The target is an ArnR1-like winged helix-turn-helix domain-containing protein from a Candidatus Bathyarchaeota archaeon.

Target sequence: MSRGVRRKTILPETAEVFYKGRWIKASEIVPERVPKTKIEEARNEIVRRVISEIQSSSESSLTRPELIKICEDVSKERGLKRRVNYRFLLERGILGRLKGTRRYFLTEKAKEIYPELFAS

Starting minibinder sequence: GLELLEAFAEELQEELDEIPREELFEKARELVRRYRRIPPSSPESRIVRQAARWIESILDAYEGEEEGMDDFLEDIDFAFEIAKIQVESQ

Predicted starting complex, target first:
């Protein structure tokens, strides 16, 4: 039996916290989950904007603040409470980072996965 | 009032953004240990130490999981949300 991917709570089980006007056990607080499909839709839009911005950049790259801003803008536009993390771009091999820098470049894998986004 | 908590949150967020998955939990534990060991000299510092313990529990729950990165990130964010509420209530 594989383990389920959903977790009820991770907060320390013995602590009490003041939350929404009352003392409750930390183990009883369950964060509301954002639907995974909503996260993935936001990620798809982030990919499109990142590729577009890098292709139009004179340096063919983004800084970390620029990457964060794209993620924030997409998340806000889609009504997400928190910024969608950009690590998926690195983990999926879409972006690479030059060692010792905060600049991010498109990989050849990005062209393989999203050929339609590389206009010619 | 929130300087220490915000420093912890920003340092961890940078690791969550940048560190490869293979190294992430080791690096996050190093950071957590640093904040667990700060002197409990103020209400904020005590809350930050508690938040560090919460984050450690979250790391324990997710380390070695092939799936669950989104849930992990949400739990981290939630832990800091709770800590911020506690500091602001001081």
């Amino acid at each position: 039996m594989s383990r389920g991917v959903r977790r009820k709570t991770i907060l320390p089980e013995t602590a009490e916290v003041f939350y929404k006007g009352r003392w409750i056990k930390a183990s009883e607080i369950v964060p509301e989950r954002v639907p995974k499909t909503k996260i993935e839709e936001a990620r798809n839009e982030i990919v499109r904007r990142v590729i577009s911005e890098i292709q139009s950049s004179s340096e063919s790259s983004l800084t970390r603040p620029e990457l964060i801003k794209i993620c924030e803008d997409v998340s806000k536009e889609r009504g997400l409470k928190r910024r969608v993390n950009y690590r998926f771009l690195l983990e999926r091999g879409i972006l690479g980072r030059l060692k010792g820098t905060r600049r991010y470049f498109l990989t050849e894998k990005a062209k393989e996965i999203y050929p339609e986004l590389f206009a010619s | 009032g929130l300087e220490l908590l915000e420093a912890f949150a920003e340092e961890l967020q940078e690791e969550l953004d940048e560190i490869p998955r293979e190294e992430l939990f080791e690096k996050a534990r190093e950071l957590v240990r640093r904040y667990r060991r700060i002197p409990p000299s103020s209400p904020e510092s005590r809350i930050v130490r508690q938040a560090a313990r919460w984050i450690e529990s979250i790391l324990d729950a997710y380390e070695g999981e092939e799936e669950g990165m989104d849930d992990f990130l949400e739990d981290i964010d939630f832990a800091f949300e709770i800590a911020k509420i506690q500091v602001e209530s001081q």

All structures and outcomes here are computed predictions, plausible but untested by experiment.

Problem: Would the D71N variant be a stronger or a weaker candidate for binding the target?

Solution: Neither; it is predicted to be equivalent, so the parent, the best design so far, stays. In binder helix 4, Asn71 keeps Asp71's packing and backbone hydrogen bond with target Arg33, but loses the salt bridges to Arg33 and Lys36. This charge seems dispensable in the starting design.

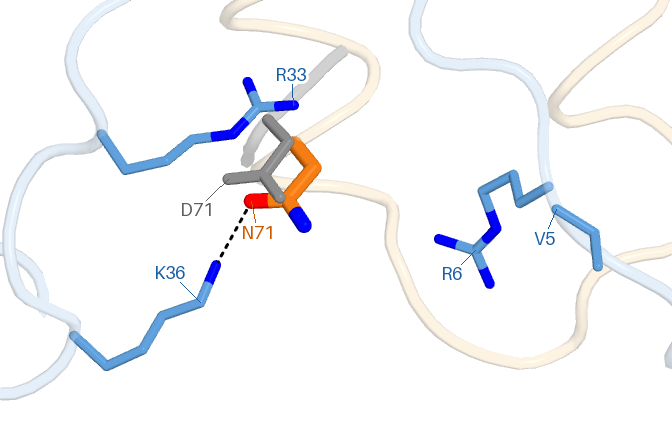
D71N is shown with target Arg6, Arg33 and Lys36, the old side chain gray, the new one orange and target residues blue. Each close-up shows one of several predicted models, with close polar atoms joined by dashes; the text follows the consensus of the predictions, so the two can differ.

Problem: Tell me whether D17E, P20R and S57D together affect how the binder binds the target.

Solution: Predicted binding hardly changes, and the parent stands. In binder helix 1, Glu17 preserves Asp17's salt bridges to target Arg64 and Arg83, suggesting that either acid fits. Loop residue 20 still only grazes target Arg87, while position 57 in helix 3 loses its faint contact with target Ile10 and Pro12.

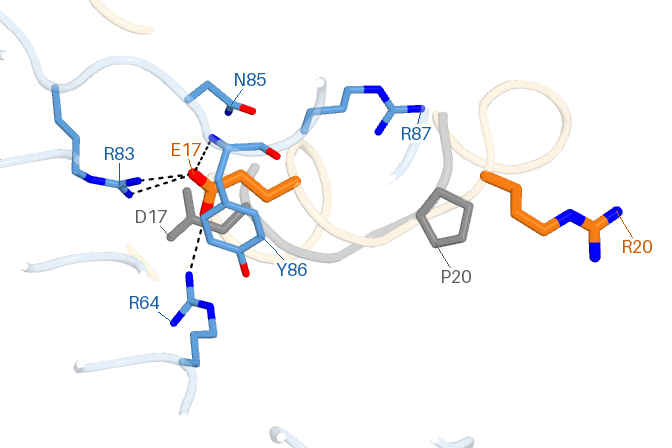
D17E and P20R are shown with target Arg64, Arg83, Asn85, Tyr86 and Arg87.

Problem: Could you tell me whether E18I, Q50L and D71G damage the interface?

Solution: Yes, predicted binding suffers greatly, and they are dropped. The variant has no reliable placement on the target. In helix 1, the parent's Glu18 pairs with target Arg64 and Arg97 and hydrogen-bonds to Tyr86 and Tyr104, which isoleucine's side chain cannot do. That is a plausible cause, but Gly71 may also loosen helix 4, and the change at helix 3's marginal Gln50 is not tested separately.

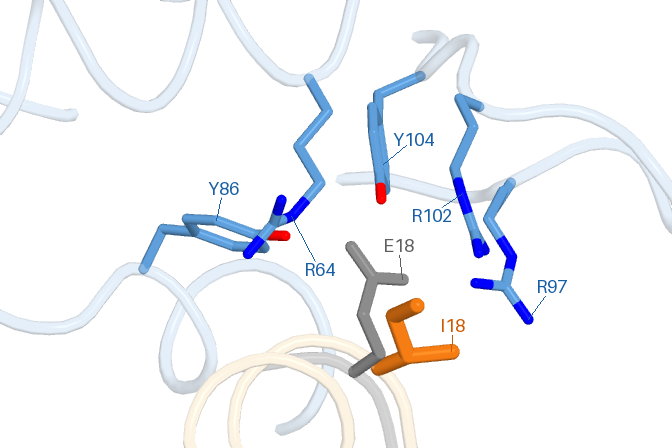
E18I is laid onto the parent's pose, with target Arg64, Tyr86, Arg97 and Tyr104.

Problem: Does D75W undermine what the parent already does well against the target?

Solution: Yes, severely in the prediction, so it is discarded. Asp75 in binder helix 4 forms a salt bridge with target Arg33; with tryptophan there, no dependable binding arrangement emerges. Lost charge, added bulk or both could be responsible.

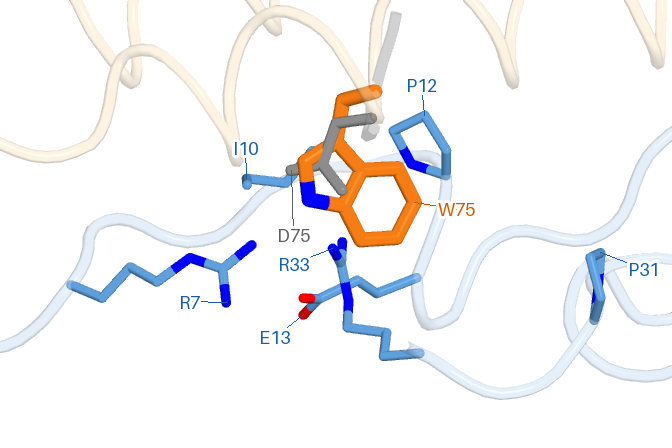
D75W is shown with target Arg7, Ile10, Pro12, Pro31 and Arg33.

Problem: Would a variant with D17T, L73K and D75L be a stronger or a weaker candidate?

Solution: Far weaker, the prediction suggests, and the parent stays. How this variant would sit is uncertain. It removes binder acids that pair with target Arg64, Arg83 and Arg33, and puts a positive charge where helix 4's Leu73 rests against target Asn85. Each change could hurt on this basic surface.

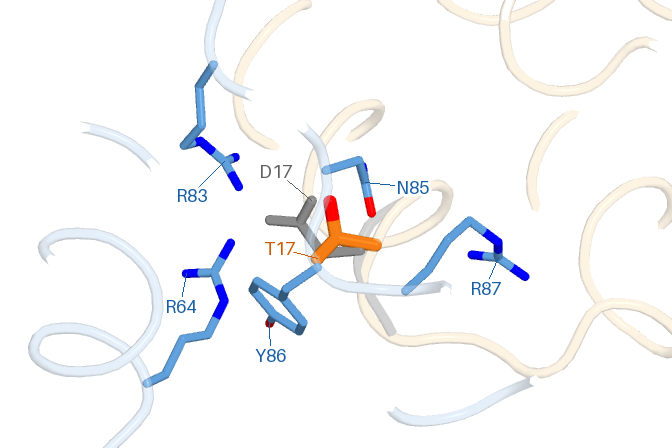
D17T is laid onto the parent's pose, with target Arg64, Arg83, Asn85 and Tyr86.

Problem: Tell me whether I58V affects binding.

Solution: It isn't predicted to, and it is not kept. In binder helix 3, Ile58 has no consistent target contact, whereas Val58 packs against target Ile10. This hydrophobic contact apparently adds little.

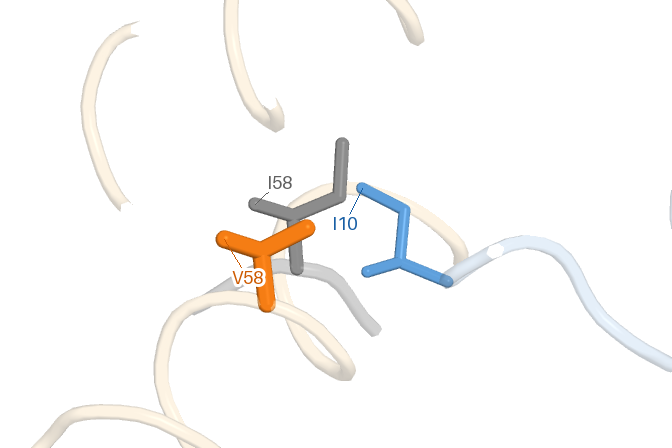
I58V is shown with target Ile10.

Problem: Can you tell me whether E22D damages the interface?

Solution: No, predicted binding holds, and the parent is unchanged. Neither acid at this binder loop position reliably reaches the target. Elsewhere, binder Tyr62 gains a hydrogen bond to target Arg33, without evident benefit.

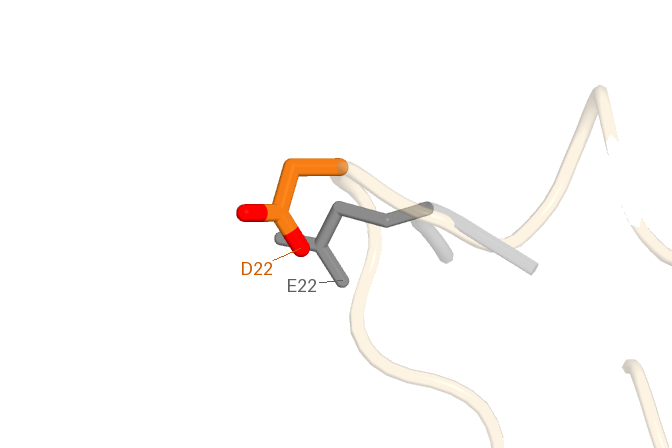
E22D is shown, with no target residue near enough to draw.

Problem: Does L16E undermine the parent's hold on the target?

Solution: Yes, it is predicted to weaken it, and is set aside. Position 16 in binder helix 1 keeps its backbone hydrogen bond to target Arg87. However, binder Glu14 loses its salt bridge to target Arg102, and binder Glu18 and Asp71 lose hydrogen bonds to target Tyr86 and Arg33, respectively. Leucine may support the binder's own packing, which a charged side chain would disturb.

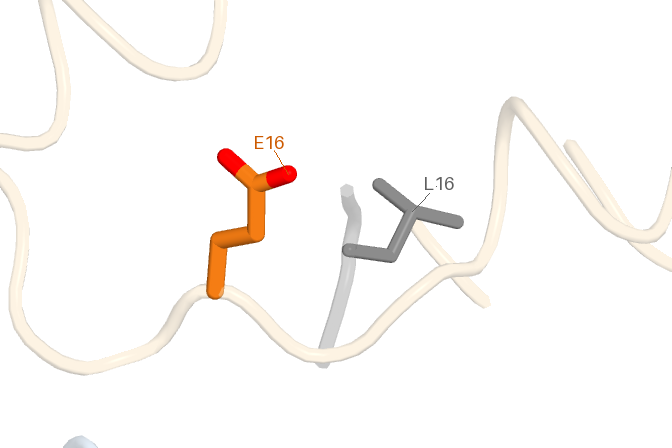
L16E is shown with the old binder laid onto the new pose and no target residue near enough to draw.

Problem: Would the L73P variant be a stronger or a weaker candidate?

Solution: Weaker, by prediction, so Leu73 stays. Proline gives up leucine's contact with target Asn85, and nearby binder residues Met69, Asp70 and Glu74 lose packing against target Arg87, Ile39 and Arg33, respectively. Proline cannot donate a backbone hydrogen bond and probably distorts helix 4.

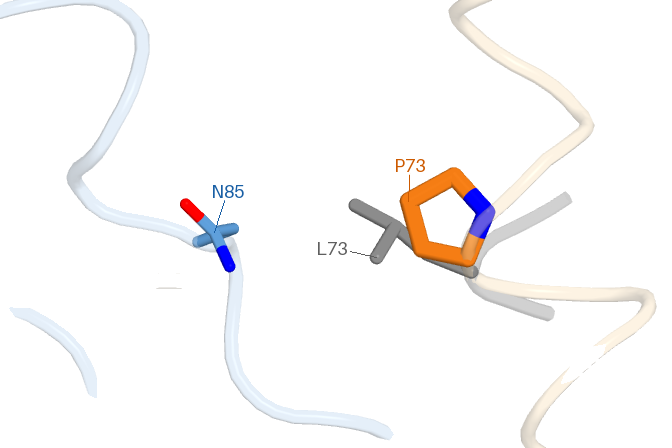
L73P is shown with target Asn85.

Problem: Tell me whether A61G affects binding.

Solution: It doesn't appear to in the prediction, and the parent remains. Ala61 in binder helix 3 has no stable target contact, and glycine merely brushes target Lys8, so the methyl group seems to matter little here.

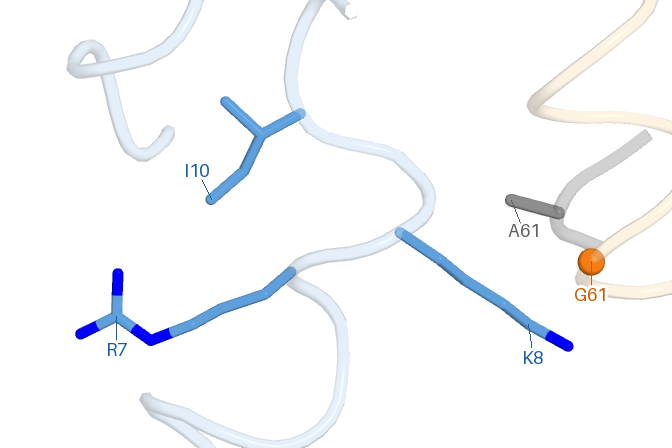
A61G is shown with target Arg7, Lys8 and Ile10.

Problem: Could you tell me whether Y62L damages the interface?

Solution: Yes, predicted binding suffers, and Tyr62 is retained. This helix 3 tyrosine lightly touches target Arg7 and Arg33, while leucine holds neither. Binder Asp71 also loses its salt bridge to target Arg33, and binder Asp70 its packing on target Ile39. The aromatic ring and hydroxyl may help organize this polar patch.

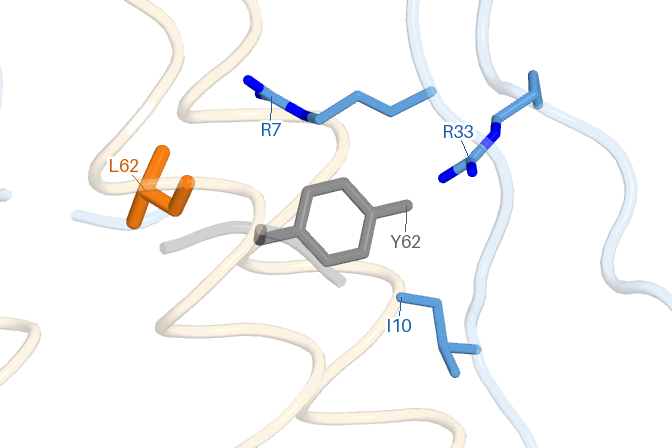
Y62L is shown with target Arg7, Ile10 and Arg33.

Problem: Do F25Y, S57R and D71E undermine what the parent does well?

Solution: No, they are predicted to build on it, and this variant becomes the parent. Binder Glu71 trades aspartate's salt bridge with target Arg33 for one with Arg7, while keeping Lys36. Binder Asp70 now pairs with that lysine too. Position 25 in helix 2 stays off the interface, and binder Arg57 just grazes target Leu11. Glutamate's longer reach may help, but the credit belongs to the set.

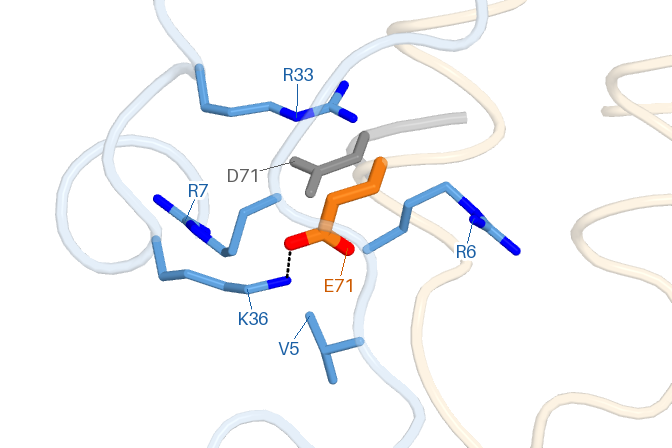
D71E is shown with target Arg6, Arg7, Arg33 and Lys36.

Problem: Would the E71Q variant be a stronger or a weaker candidate?

Solution: Weaker, it is predicted, so Glu71 stays. Glutamine has a similar shape and keeps the contacts with target Arg33, but the salt bridges to Arg7 and Lys36 vanish, as does binder Asp70's bridge to that lysine. Charge seems to matter in this parent, although D71N was tolerated in the starting design.

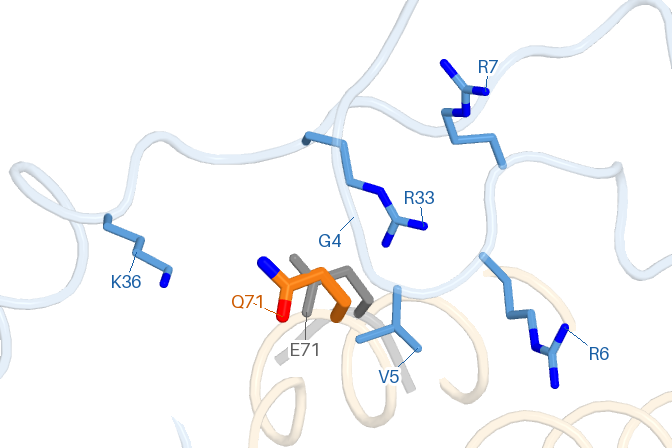
E71Q is shown with target Arg6, Arg7, Arg33 and Lys36.

Problem: Tell me whether G68L affects binding.

Solution: It seems to: predicted binding improves, and Leu68 joins the parent. In the loop before binder helix 4, a glancing contact with target Gly4 gives way to one with Ser2. Binder Tyr62 gains a hydrogen bond to target Arg33. Leucine may steady the loop, though these contacts do not clearly explain the gain.

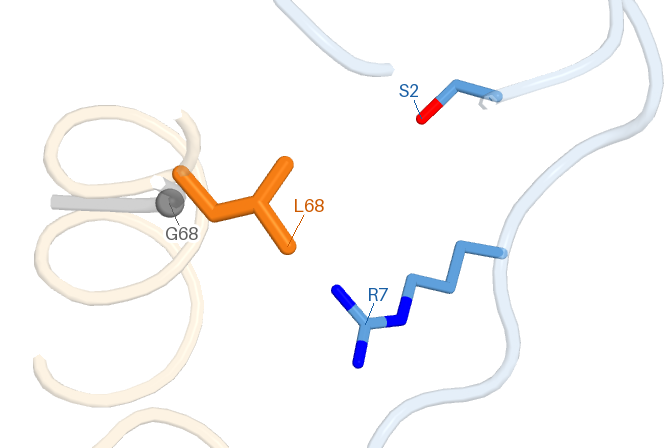
G68L is shown with target Ser2 and Arg7.

Problem: Can you tell me whether E14K, E71S and E81D damage the interface?

Solution: Yes, predicted binding suffers badly, and none is kept. Lys14 in binder helix 1 forfeits the salt bridge to target Arg102. Binder Ser71 loses the bridge to target Lys36 and the packing on Arg33. Asp81 in helix 4 gains a bridge to target Arg82, apparently too little to compensate.

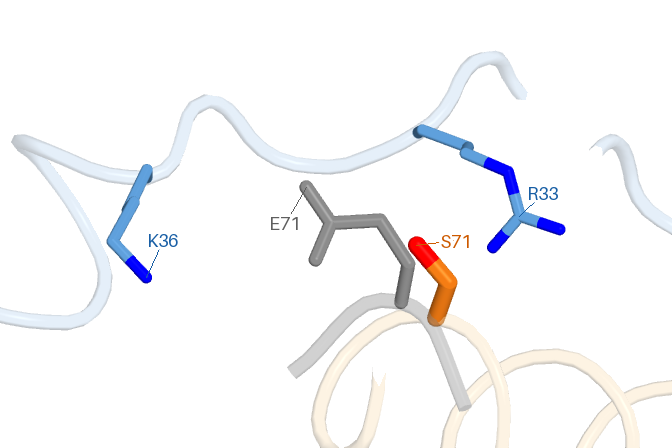
E71S is shown with target Arg33 and Lys36.

Problem: Do D17K, R21H and I58M undermine what the parent does well?

Solution: Yes, the predicted loss is large, and the parent stands. Binder Lys17 loses the salt bridges to target Arg64 and Arg83 and puts a positive charge beside the latter. In the binder's loop, His21 gives up arginine's bridge to target Glu91, while binder Met58 largely loses the packing Ile58 now has on target Ile10. Charge reversal is a likely contributor, but is not isolated.

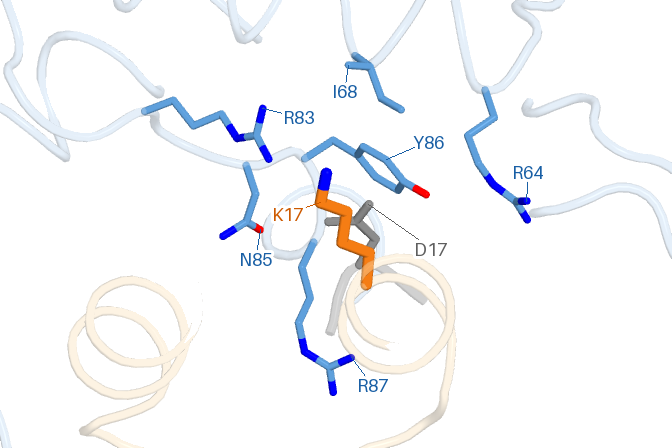
D17K is shown with target Arg64, Arg83, Asn85 and Tyr86.

Problem: Would the I19V variant be a stronger or a weaker candidate?

Solution: Stronger, the prediction indicates, and it becomes the parent. Either residue in this binder loop makes a backbone hydrogen bond to target Arg87. Binder Glu74 gains packing against target Val34, but why the smaller side chain helps is unclear from the contacts.

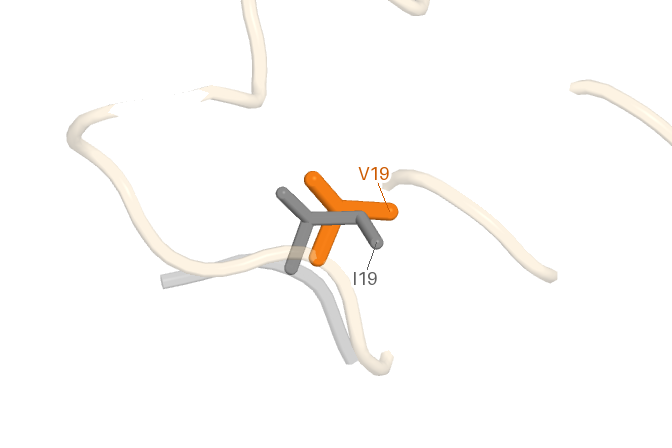
I19V is shown, with no target residue near enough to draw.

Problem: Tell me whether Q13E, W54M and E74D affect binding.

Solution: They seem to: predicted binding weakens sharply, and they are dropped. In binder helix 3, Trp54 contacts target Ile10, Leu11 and Pro12, while methionine retains only Pro12. Binder Asp74 keeps the salt bridge to target Arg33 and adds one to Arg82, but loses packing on Arg33 and Val34. The binder shifts: its Glu13 pairs with target Arg64, while its Asp17 and Glu18 lose bridges to target Arg83 and Arg64, respectively. New charge pairs apparently cannot make up for the disturbed fit.

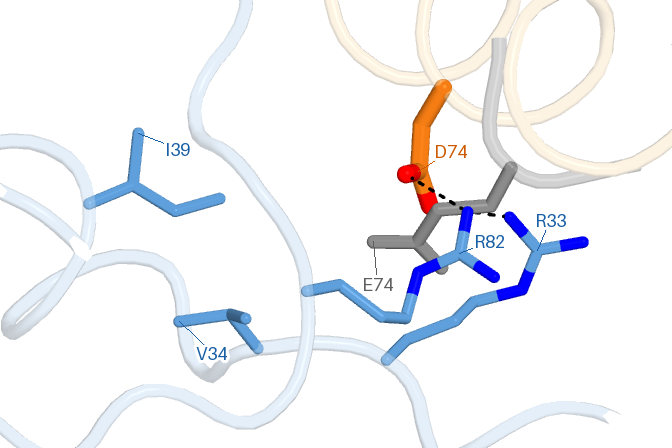
E74D is shown with target Arg33, Val34, Ile39 and Arg82.

The best design carries F25Y, S57R, D71E, G68L and I19V, and is predicted to bind far better than the starting one.

Final sequence: GLELLEAFAEELQEELDEVPREELYEKARELVRRYRRIPPSSPESRIVRQAARWIERILDAYEGEEELMDEFLEDIDFAFEIAKIQVESQ

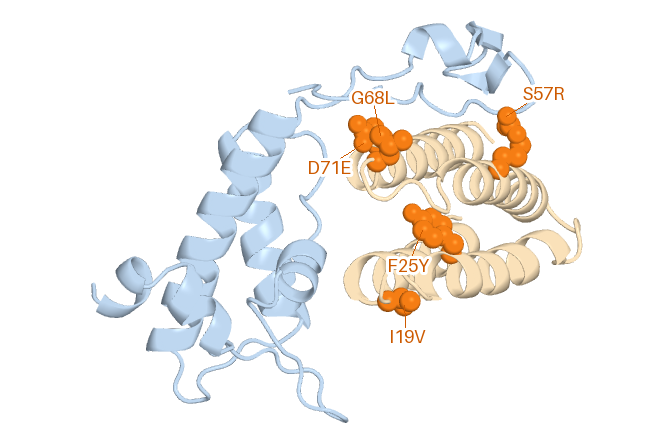
The final complex is shown with the target pale blue, the binder pale orange and the changed side chains as orange spheres.

The predictions favor a binder that meets this basic target with well-placed acids. In binder helix 1, Glu14, Asp17 and Glu18 engage target Arg102, Arg83, Arg64 and Arg97; position 17 also appears to accept glutamate. In helix 4, Asp70, Glu71, Glu74 and Asp75 engage target Arg33, Lys36 and Arg43.

The favored design also has large hydrophobic side chains: binder Trp54 against target Ile10 through Pro12, and binder Phe78, Ile82 and Ile85 across target Val17, Tyr19 and Ile29 through Pro31, although those helix 4 residues were never varied. The predictions further prefer binder Leu16, Val19, Tyr62 and Leu68, perhaps for supporting roles; in the final model, the last two pack against target Arg7.

They disfavor tryptophan at binder position 75, proline at 73, glutamate at 16, leucine at 62 and neutralizing Glu71. Lysine at 14 or 17 and isoleucine at 18 also look risky, though each was tried only alongside other changes.